Designing a nanobody against UmuD

The target is the error-prone repair protein UmuD from Microvirgula, possibly one domain of it: MPDAPRVAIPLAGVSVRAGLPSPAADFESEQLDLNDYLLRDAPSTIMYRVKGLSMIGCGIDEGDLLVIDRKLEAGHNDIVLAEIPGEGATVKRLYRKGGRVALLPENPDFEPMEFCGEQELLLVGVVTGCIKKFR

The starting nanobody, numbered sequentially along its chain, is: QVQLVESGGGLVQAGGSLRLSCAASGFNYKIDIMYWYRQAPGKEREWVAAIDSDEDDARYADSVKGRFTISRDNAKNTVYLQMNSLKPEDTAVYYCNVFVMAEGRPPRFYWGQGTQVTVSA

Here is the predicted structure of the unmutated complex.
């Protein structure tokens, strides 16, 4: 498979304000390719569409598209995609400190889940980006 | 017996500031994470900010970034929320919440009773 083509998109070089005229030069100073920006390592990356509300406190809403890196080592306070036996895939904040491992929601309607070591917890990967489409 | 007591709420005009405090007492263990949540009338309780014990690692809801600052004093087991540039949309009951991961005990959240913040137009 050939590599995906790069699509350079202007990155605004000055403040862009809603409701105000922007100078024509706002879009000339820098270029950005979304794949280069979003993906640490494309072969290790998958996408996951968010189901449920447990992470709304950190701006991850149902229907958002997450960028998941399957090869990054997950650390304390990373947002992770995990597979829970009997419950399926879930997105949570990882607590990994003092020899203890838990998945913490960012929503008061949900409770933490503790695991006895990482062997009980199947981490699919680390969430490195979140994409929201409004249109 | 553990207790969380919020204070510092009140009535303020838009553009003003308030500082909330939550004193945690009765904890024989280190409090790992301290949080502020809020609940406006007729709405679900929503997360506002969080701060870890071991690092100055504060996180904020998008709606309050740049306006609110969370901090904590571990010697007093107290968390603070400095709220600047207040808007009528910030009107809510503000709740203190803490997470404890104590040895030999399951992980647990504890909640305070809340303090009312009212921002008039």
């Amino acid at each position: 498979m050939p590599d995906a083509p790069r699509v350079a998109i202007p990155l605004a070089g000055v403040s862009v304000r809603a409701g105000l005229p922007s100078p024509a030069a706002d879009f000339e100073s820098e270029q950005l390719d979304l794949n280069d920006y979003l993906l640490r390592d494309a072969p290790s990356t998958i996408m996951y569409r968010v189901k449920g509300l447990s992470m709304i406190g950190c701006g991850i809403d149902e229907g958002d598209l997450l960028v998941i890196d399957r090869k990054l080592e997950a650390g304390h306070n990373d947002i992770v995609l995990a597979e829970i036996p009997g419950e399926g895939a879930t997105v949570k904040r990882l607590y990994r400190k003092g020899g203890r491992v838990a998945l913490l929601p960012e929503n008061p309607d949900f409770e933490p889940m503790e695991f006895c070591g990482e062997q009980e917890l199947l981490l699919v990967g680390v969430v490195t980006g979140c994409i929201k489409k409004f249109r | 017996q553990v207790q969380l007591v919020e204070s510092g709420g009140g009535l303020v005009q838009a553009g003003g500031s308030l500082r909330l405090s939550c004193a945690a007492s009765g904890f024989n263990y280190k409090i790992d994470i301290m949080y502020w949540y809020r609940q406006a009338p007729g709405k679900e309780r929503e997360w506002v900010a969080a701060i870890d014990s071991d690092e100055d690692d504060a996180r904020y809801a998008d709606s309050v970034k740049g306006r609110f600052t969370i901090s904590r004093d571990n010697a007093k087991n107290t968390v603070y929320l400095q709220m600047n540039s207040l808007k009528p949309e910030d009107t809510a009951v503000y709740y203190c919440n803490v997470f404890v991961m104590a040895e030999g005990r399951p992980p647990r959240f504890y909640w305070g009773q809340g303090t009312q913040v009212t921002v008039s137009a």

Every complex described here is a computed model, and every binding outcome is a prediction rather than a measurement.

1. What do Met101Phe and Arg105Gly do in the binder's CDR3? The variant scores about level with the start, which remains the running best. Methionine rests against the target's Tyr95 and Arg100, and the phenylalanine ring extends that contact to its Val101, Ala102 and Glu114. Glycine keeps a backbone hydrogen bond to target Arg100. The wider contact brings no net gain in this pairing.

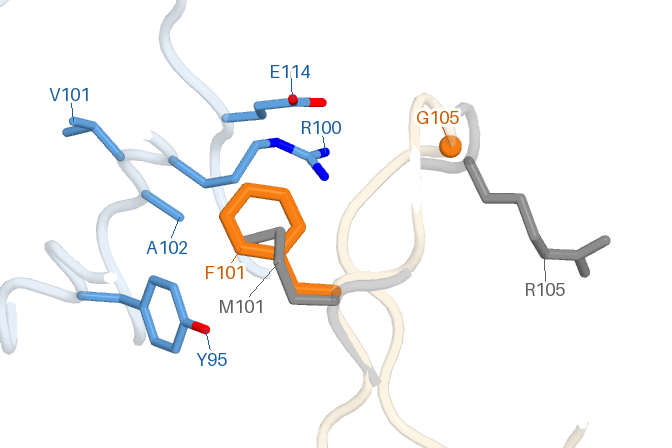
Met101Phe and Arg105Gly near target Tyr95, Arg100 and Glu114, with old side chains gray, new ones orange and target residues blue. In every panel, a dashed line is a polar contact in that particular model; the description keeps to bonds found in a majority of the models.

2. How about Pro106Asn, Pro107Ile and Phe109Tyr, also in CDR3? They are predicted to impair binding and are dropped. In the running best, Pro106 grazes the target's Glu114, Pro107 lies against its Pro112 and Glu114, and Phe109 covers Pro112. The variant cannot be placed reliably, so its contacts are unknown. Losing two prolines may loosen the loop.

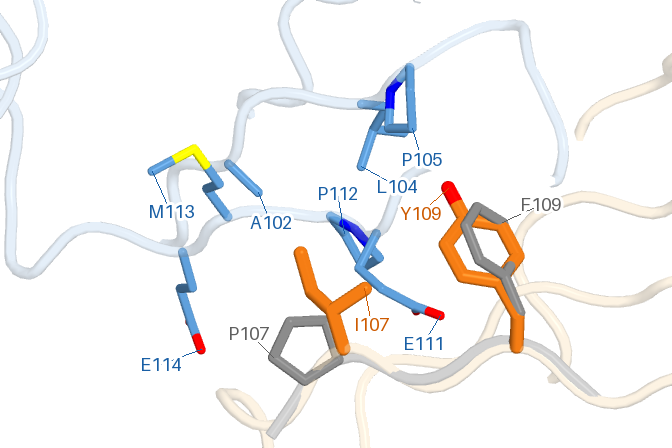
Pro107Ile and Phe109Tyr, overlaid on the earlier design's pose, near target Pro112 and Glu114.

3. What if Met101Phe is paired with Glu55Pro in CDR2? This scores above the start and becomes the running best. The ring again spreads from target Tyr95 and Arg100 to Val101, Ala102 and Glu114, while binder position 55 has no lasting contact either way. Broader burial and a stiffer CDR2 are both plausible contributors, but neither swap is tested alone.

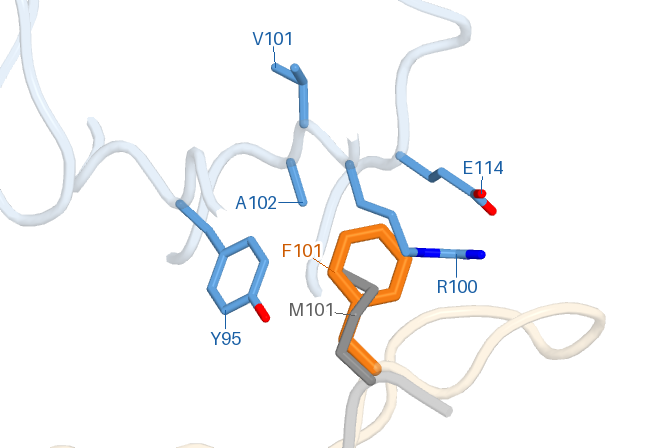
Met101Phe among target Tyr95, Arg100, Val101, Ala102 and Glu114.

4. What follows from Asp52Thr and Ser53Asn in CDR2, with Arg105Asn? The variant scores far below the running best and is discarded. Binder Asp52 hydrogen-bonds to the target's His76 and Asn77 and forms a salt bridge with its Lys97, whereas Ser53 and Arg105 only brush the surface. No dependable pose emerges. The lost negative charge is a reasonable suspect, though the three swaps cannot be separated.

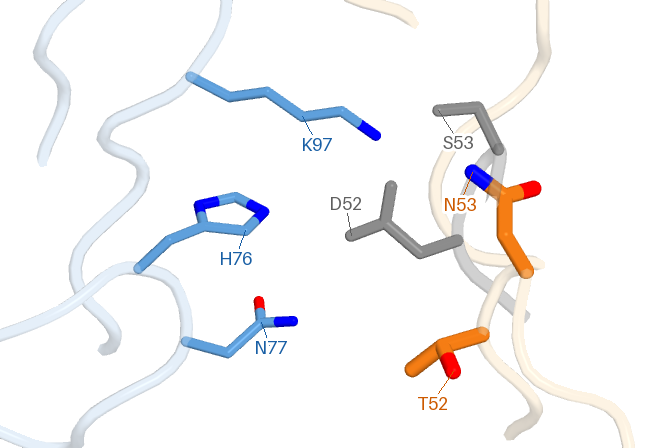
Asp52Thr and Ser53Asn beside target His76, Asn77 and Lys97.

5. How do Arg59Ile in CDR2 and Pro107Ile and Phe109Thr in CDR3 fare? Together they are predicted to impair binding, so none is kept. Isoleucine at 59 lies against target Asn77 and Arg93, avoiding arginine's like-charge encounter with Arg93 but giving up its salt bridge to Glu106. Both CDR3 replacements only skim target Pro112, where their predecessors sat snugly. Binder Asp32 also leaves target Tyr95, and new contacts elsewhere apparently do not compensate.

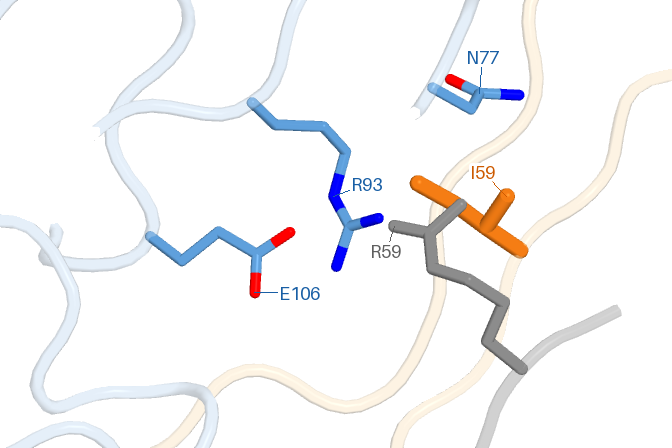
Arg59Ile near target Asn77, Arg93 and Glu106.

6. What does Phe101Gln do on its own? It is predicted to impair binding severely and is set aside. The ring's contacts, running from target Tyr95 to Glu114, give way to a model with no trustworthy placement. A flexible polar amide is probably a poor match for a patch that offers an aromatic ring and aliphatic carbons to lean on.

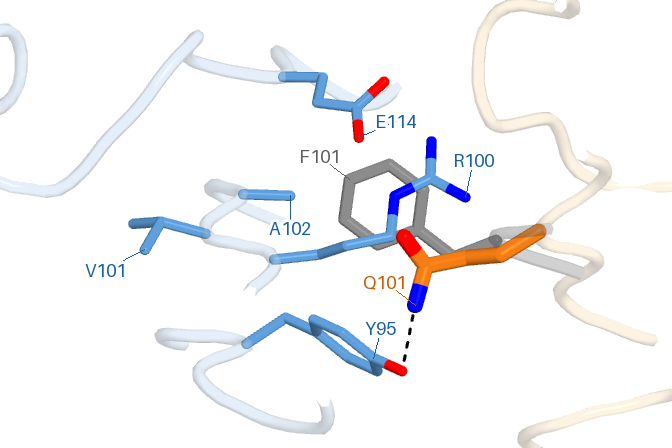
Phe101Gln amid target Tyr95, Arg100, Val101, Ala102 and Glu114.

7. And Asp57Ser in CDR2, with Phe101Ala and Arg108Gln? This variant scores far below the running best, which stands. Binder Asp57 and Arg108 have only glancing contacts, with target Asn77 and Pro112 respectively, while Phe101 meets five target residues. The new pose is uncertain. Cutting the ring back to a methyl group seems the likeliest cost, although the other swaps may share the blame.

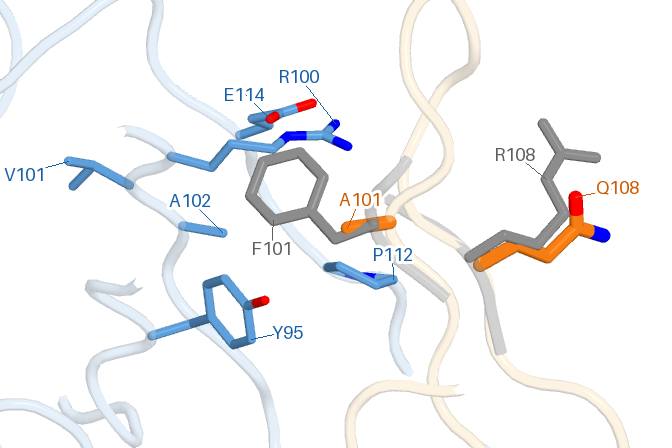
Phe101Ala and Arg108Gln near target Tyr95, Arg100 and Pro112.

8. What comes of Arg59Lys with Phe109Met? The pair is predicted to impair binding greatly and is not carried forward. Arginine lies along target Arg93 and pairs with Glu106, and Phe109 rests on target Pro105 and Pro112. The variant finds no convincing pose. Charge and hydrophobicity are preserved, so the flat shapes of the guanidinium group or the ring may matter.

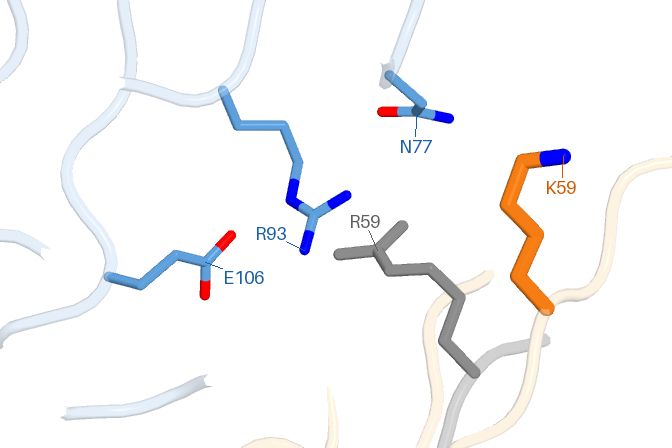
Arg59Lys near target Asn77, Arg93 and Glu106.

9. Where does Phe101Asn alone lead? It scores far below the running best and is dropped. As with glutamine, the binder can no longer be positioned with confidence against the target patch around Tyr95 and Arg100. Two amides of different length now suggest that this site favors nonpolar bulk.

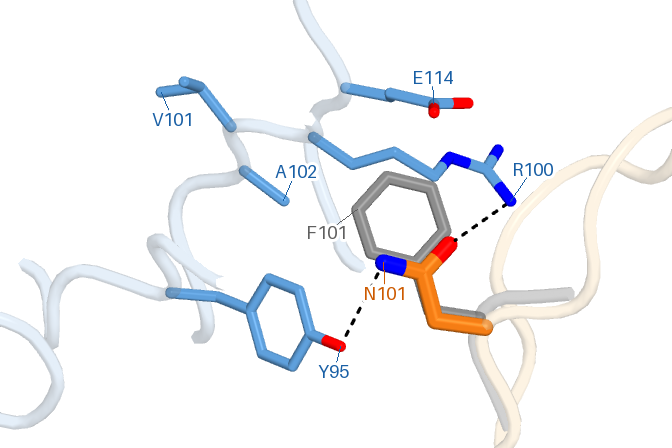
Phe101Asn with target Tyr95, Arg100, Val101, Ala102 and Glu114.

10. What about Ala102Ile and Pro107Asn in the binder's CDR3? They are predicted to impair binding sharply, leaving the running best unchanged. The alanine only grazes target Arg100, and the proline fits against target Pro112 and Glu114. With no reliable new pose, crowding at 102 and a polar group at 107 both remain possible explanations.

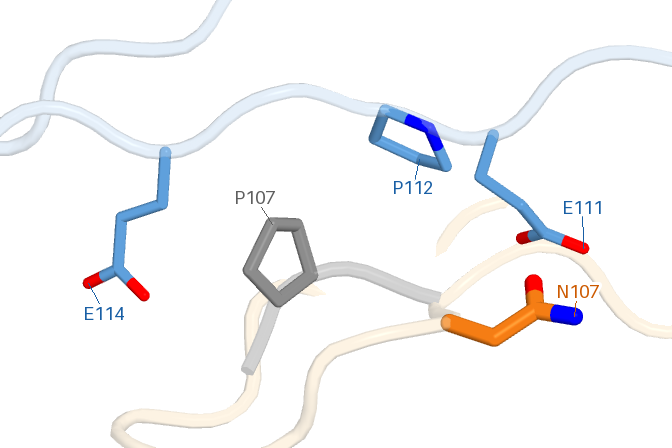
Pro107Asn, overlaid on the earlier design's pose, near target Glu111, Pro112 and Glu114.

11. What is the effect of Asp57Asn alone? It scores below the running best and is not kept. The binder's aspartate lightly touches target Asn77, and asparagine makes no persistent contact. So small a change in contact explains little, though the negative charge may be useful near a site containing the target's Arg93 and Lys97.

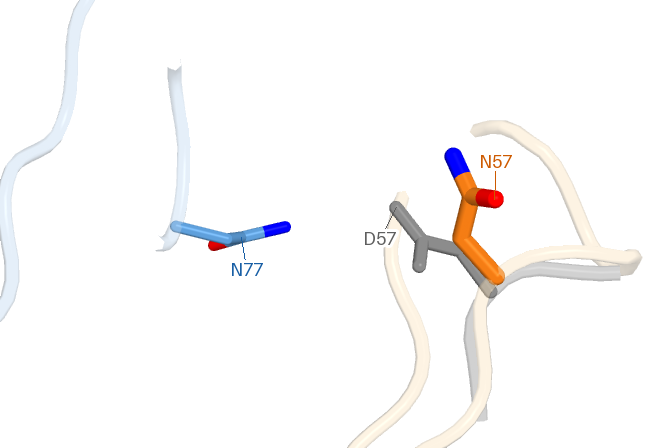
Asp57Asn beside target Asn77.

12. What happens with Asp52Glu? This single swap is predicted to improve binding and gives the new running best. Glutamate makes the same hydrogen bonds to target His76 and Asn77 and the same salt bridge to Lys97. The contacts therefore do not explain the gain, but an extra methylene may let the carboxylate reach its partners more comfortably.

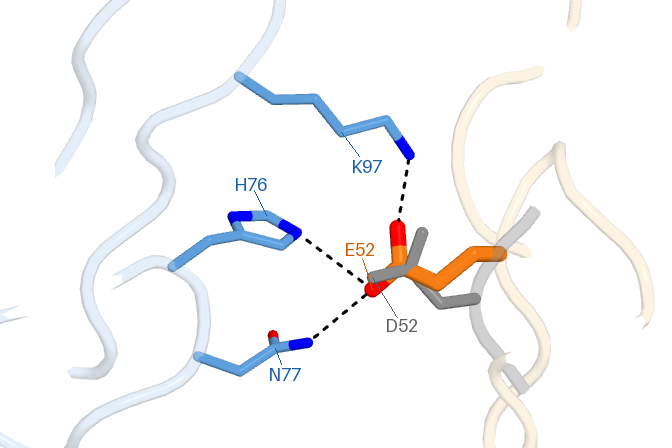
Asp52Glu facing target His76, Asn77 and Lys97.

13. How does Glu52Asp play out alongside Ser53Asp and Glu103Arg? The variant scores below the running best and is discarded. Binder position 52 keeps its partners, Asp53 adds a salt bridge to target Lys97, and Arg103 trades a faint contact with target Arg100 for a hydrogen bond to the backbone of Gly98. Undoing the previous trial's gain may outweigh these additions, and a positive charge near Arg100 could also cost something.

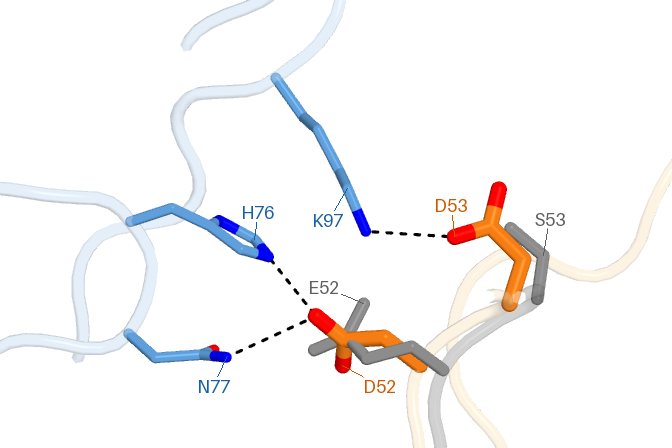
Glu52Asp and Ser53Asp by target His76, Asn77 and Lys97.

14. Now what of Ser53Asp with the binder's Ala102Pro and Arg105Gly? These are predicted to improve binding, and all three join the running best. Asp53, like serine, only brushes target Lys97 here. Pro102 retains a backbone hydrogen bond to target Arg100, Gly105 gains one, and binder Glu52 settles against target His76. A better-shaped CDR3 or less positive charge near the target's basic residues could be responsible.

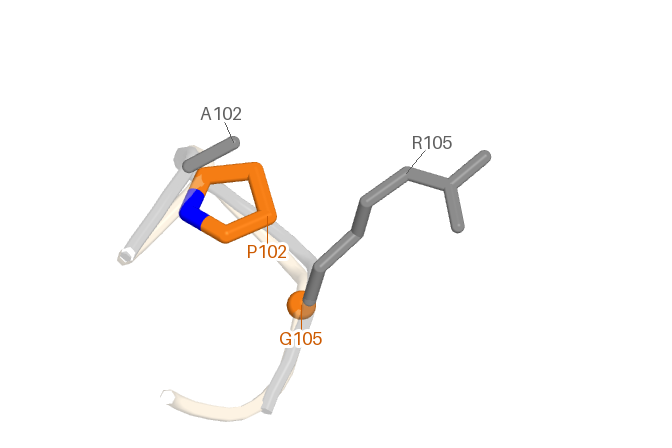
Close-up of Arg105Gly and Ala102Pro on the binder.

15. What do Tyr35Met in CDR1 and Phe99Ile and Pro102Gln in CDR3 bring? The variant scores far below the running best, which is retained. Phe99 spans the target's Tyr95, Leu104 and Pro112, but isoleucine reaches only Leu104. Met35 loses tyrosine's light touch on Leu104, while Gln102 keeps the backbone bond to target Arg100. Binder Asp32 also loses target Tyr95 and Lys97. Thinner aromatic packing plausibly contributes.

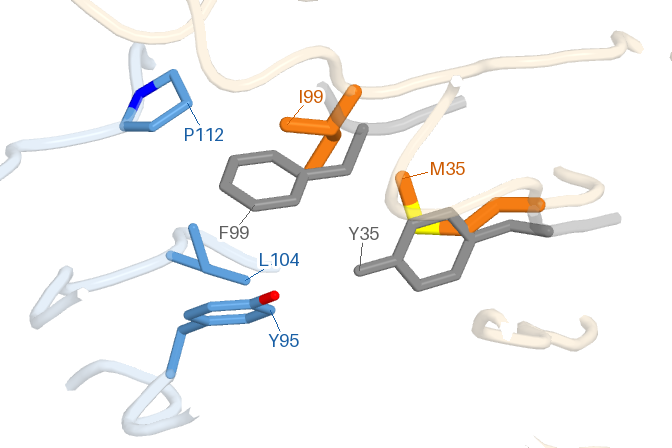
Phe99Ile and Tyr35Met near target Tyr95, Leu104 and Pro112.

16. What about Asp32Asn, Ala58Thr and Pro107Ala, one in each CDR? They are predicted to improve binding and become part of the running best. Asn32 keeps the hydrogen bond to target Tyr95 but loses the packing there and the salt bridge to Lys97. Position 58 stays clear of the target. Ala107 leaves target Pro112 and gains a backbone hydrogen bond to Glu114, while Gly105 loses its bond to Arg100. Alanine has the backbone NH that proline lacks, which may help, though no swap is isolated.

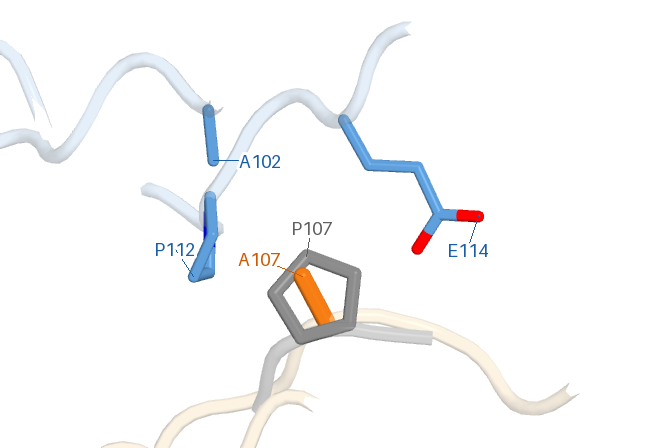
Pro107Ala near target Ala102, Pro112 and Glu114.

17. How do Asn32Lys and Phe101Thr compare? The pair scores far below the running best and is dropped. Lysine leans on target Tyr95 without asparagine's hydrogen bond. Threonine still meets target Tyr95 and Arg100 but loses Val101, Ala102 and Glu114. That fits a preference for nonpolar bulk at binder position 101, although lysine may contribute to the decline.

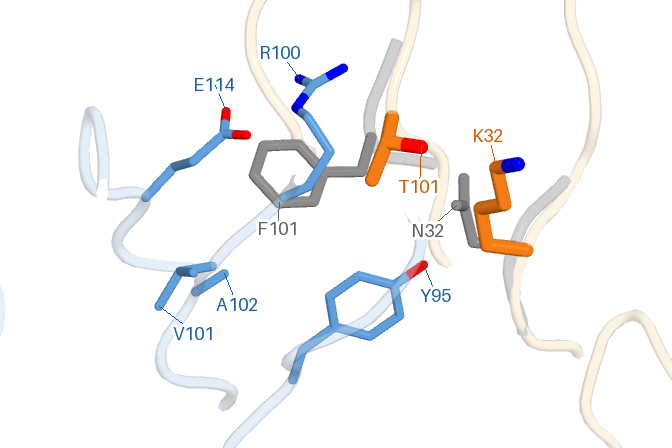
Phe101Thr and Asn32Lys near target Tyr95, Arg100 and Glu114.

The best design overall comes from trial 16, scoring far above the start with a confidently modeled interface: QVQLVESGGGLVQAGGSLRLSCAASGFNYKINIMYWYRQAPGKEREWVAAIEDDPDDTRYADSVKGRFTISRDNAKNTVYLQMNSLKPEDTAVYYCNVFVFPEGGPARFYWGQGTQVTVSA

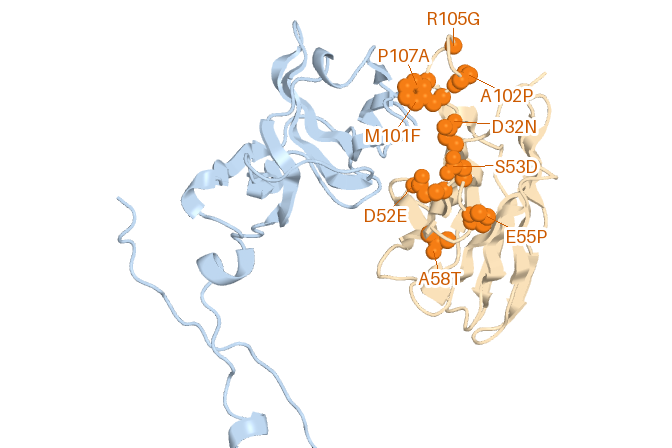
The whole final complex, with the target pale blue, the binder pale orange and side chains that differ from the start as orange spheres.

The predictions favor a binder that covers the target's Tyr95, Leu104 and Pro112 and the neighboring Arg100 stretch with large nonpolar side chains, here phenylalanines at CDR3 positions 99, 101 and 109. Evidence is firmest at 101, where either amide alone is very costly. Pro102 and Ala107 accompany this packing with backbone hydrogen bonds to target Arg100 and Glu114, and Asn32 hydrogen-bonds to Tyr95.

Toward the target's His76, Asn77 and Lys97, the models favor acidic CDR2 residues: glutamate over aspartate at 52, and aspartate over asparagine at 57. Asp53 also pairs with Lys97 in the final model. Arg59 is worth retaining against target Asn77 and Arg93, and the framework's Arg45 and Trp111 rest on target Pro108. The predictions disfavor small or polar residues at 101. Less certainly, since these swaps come only in combination, they also disfavor removing the rings at 99 or 109, neutralizing position 52, or putting isoleucine or asparagine at 107.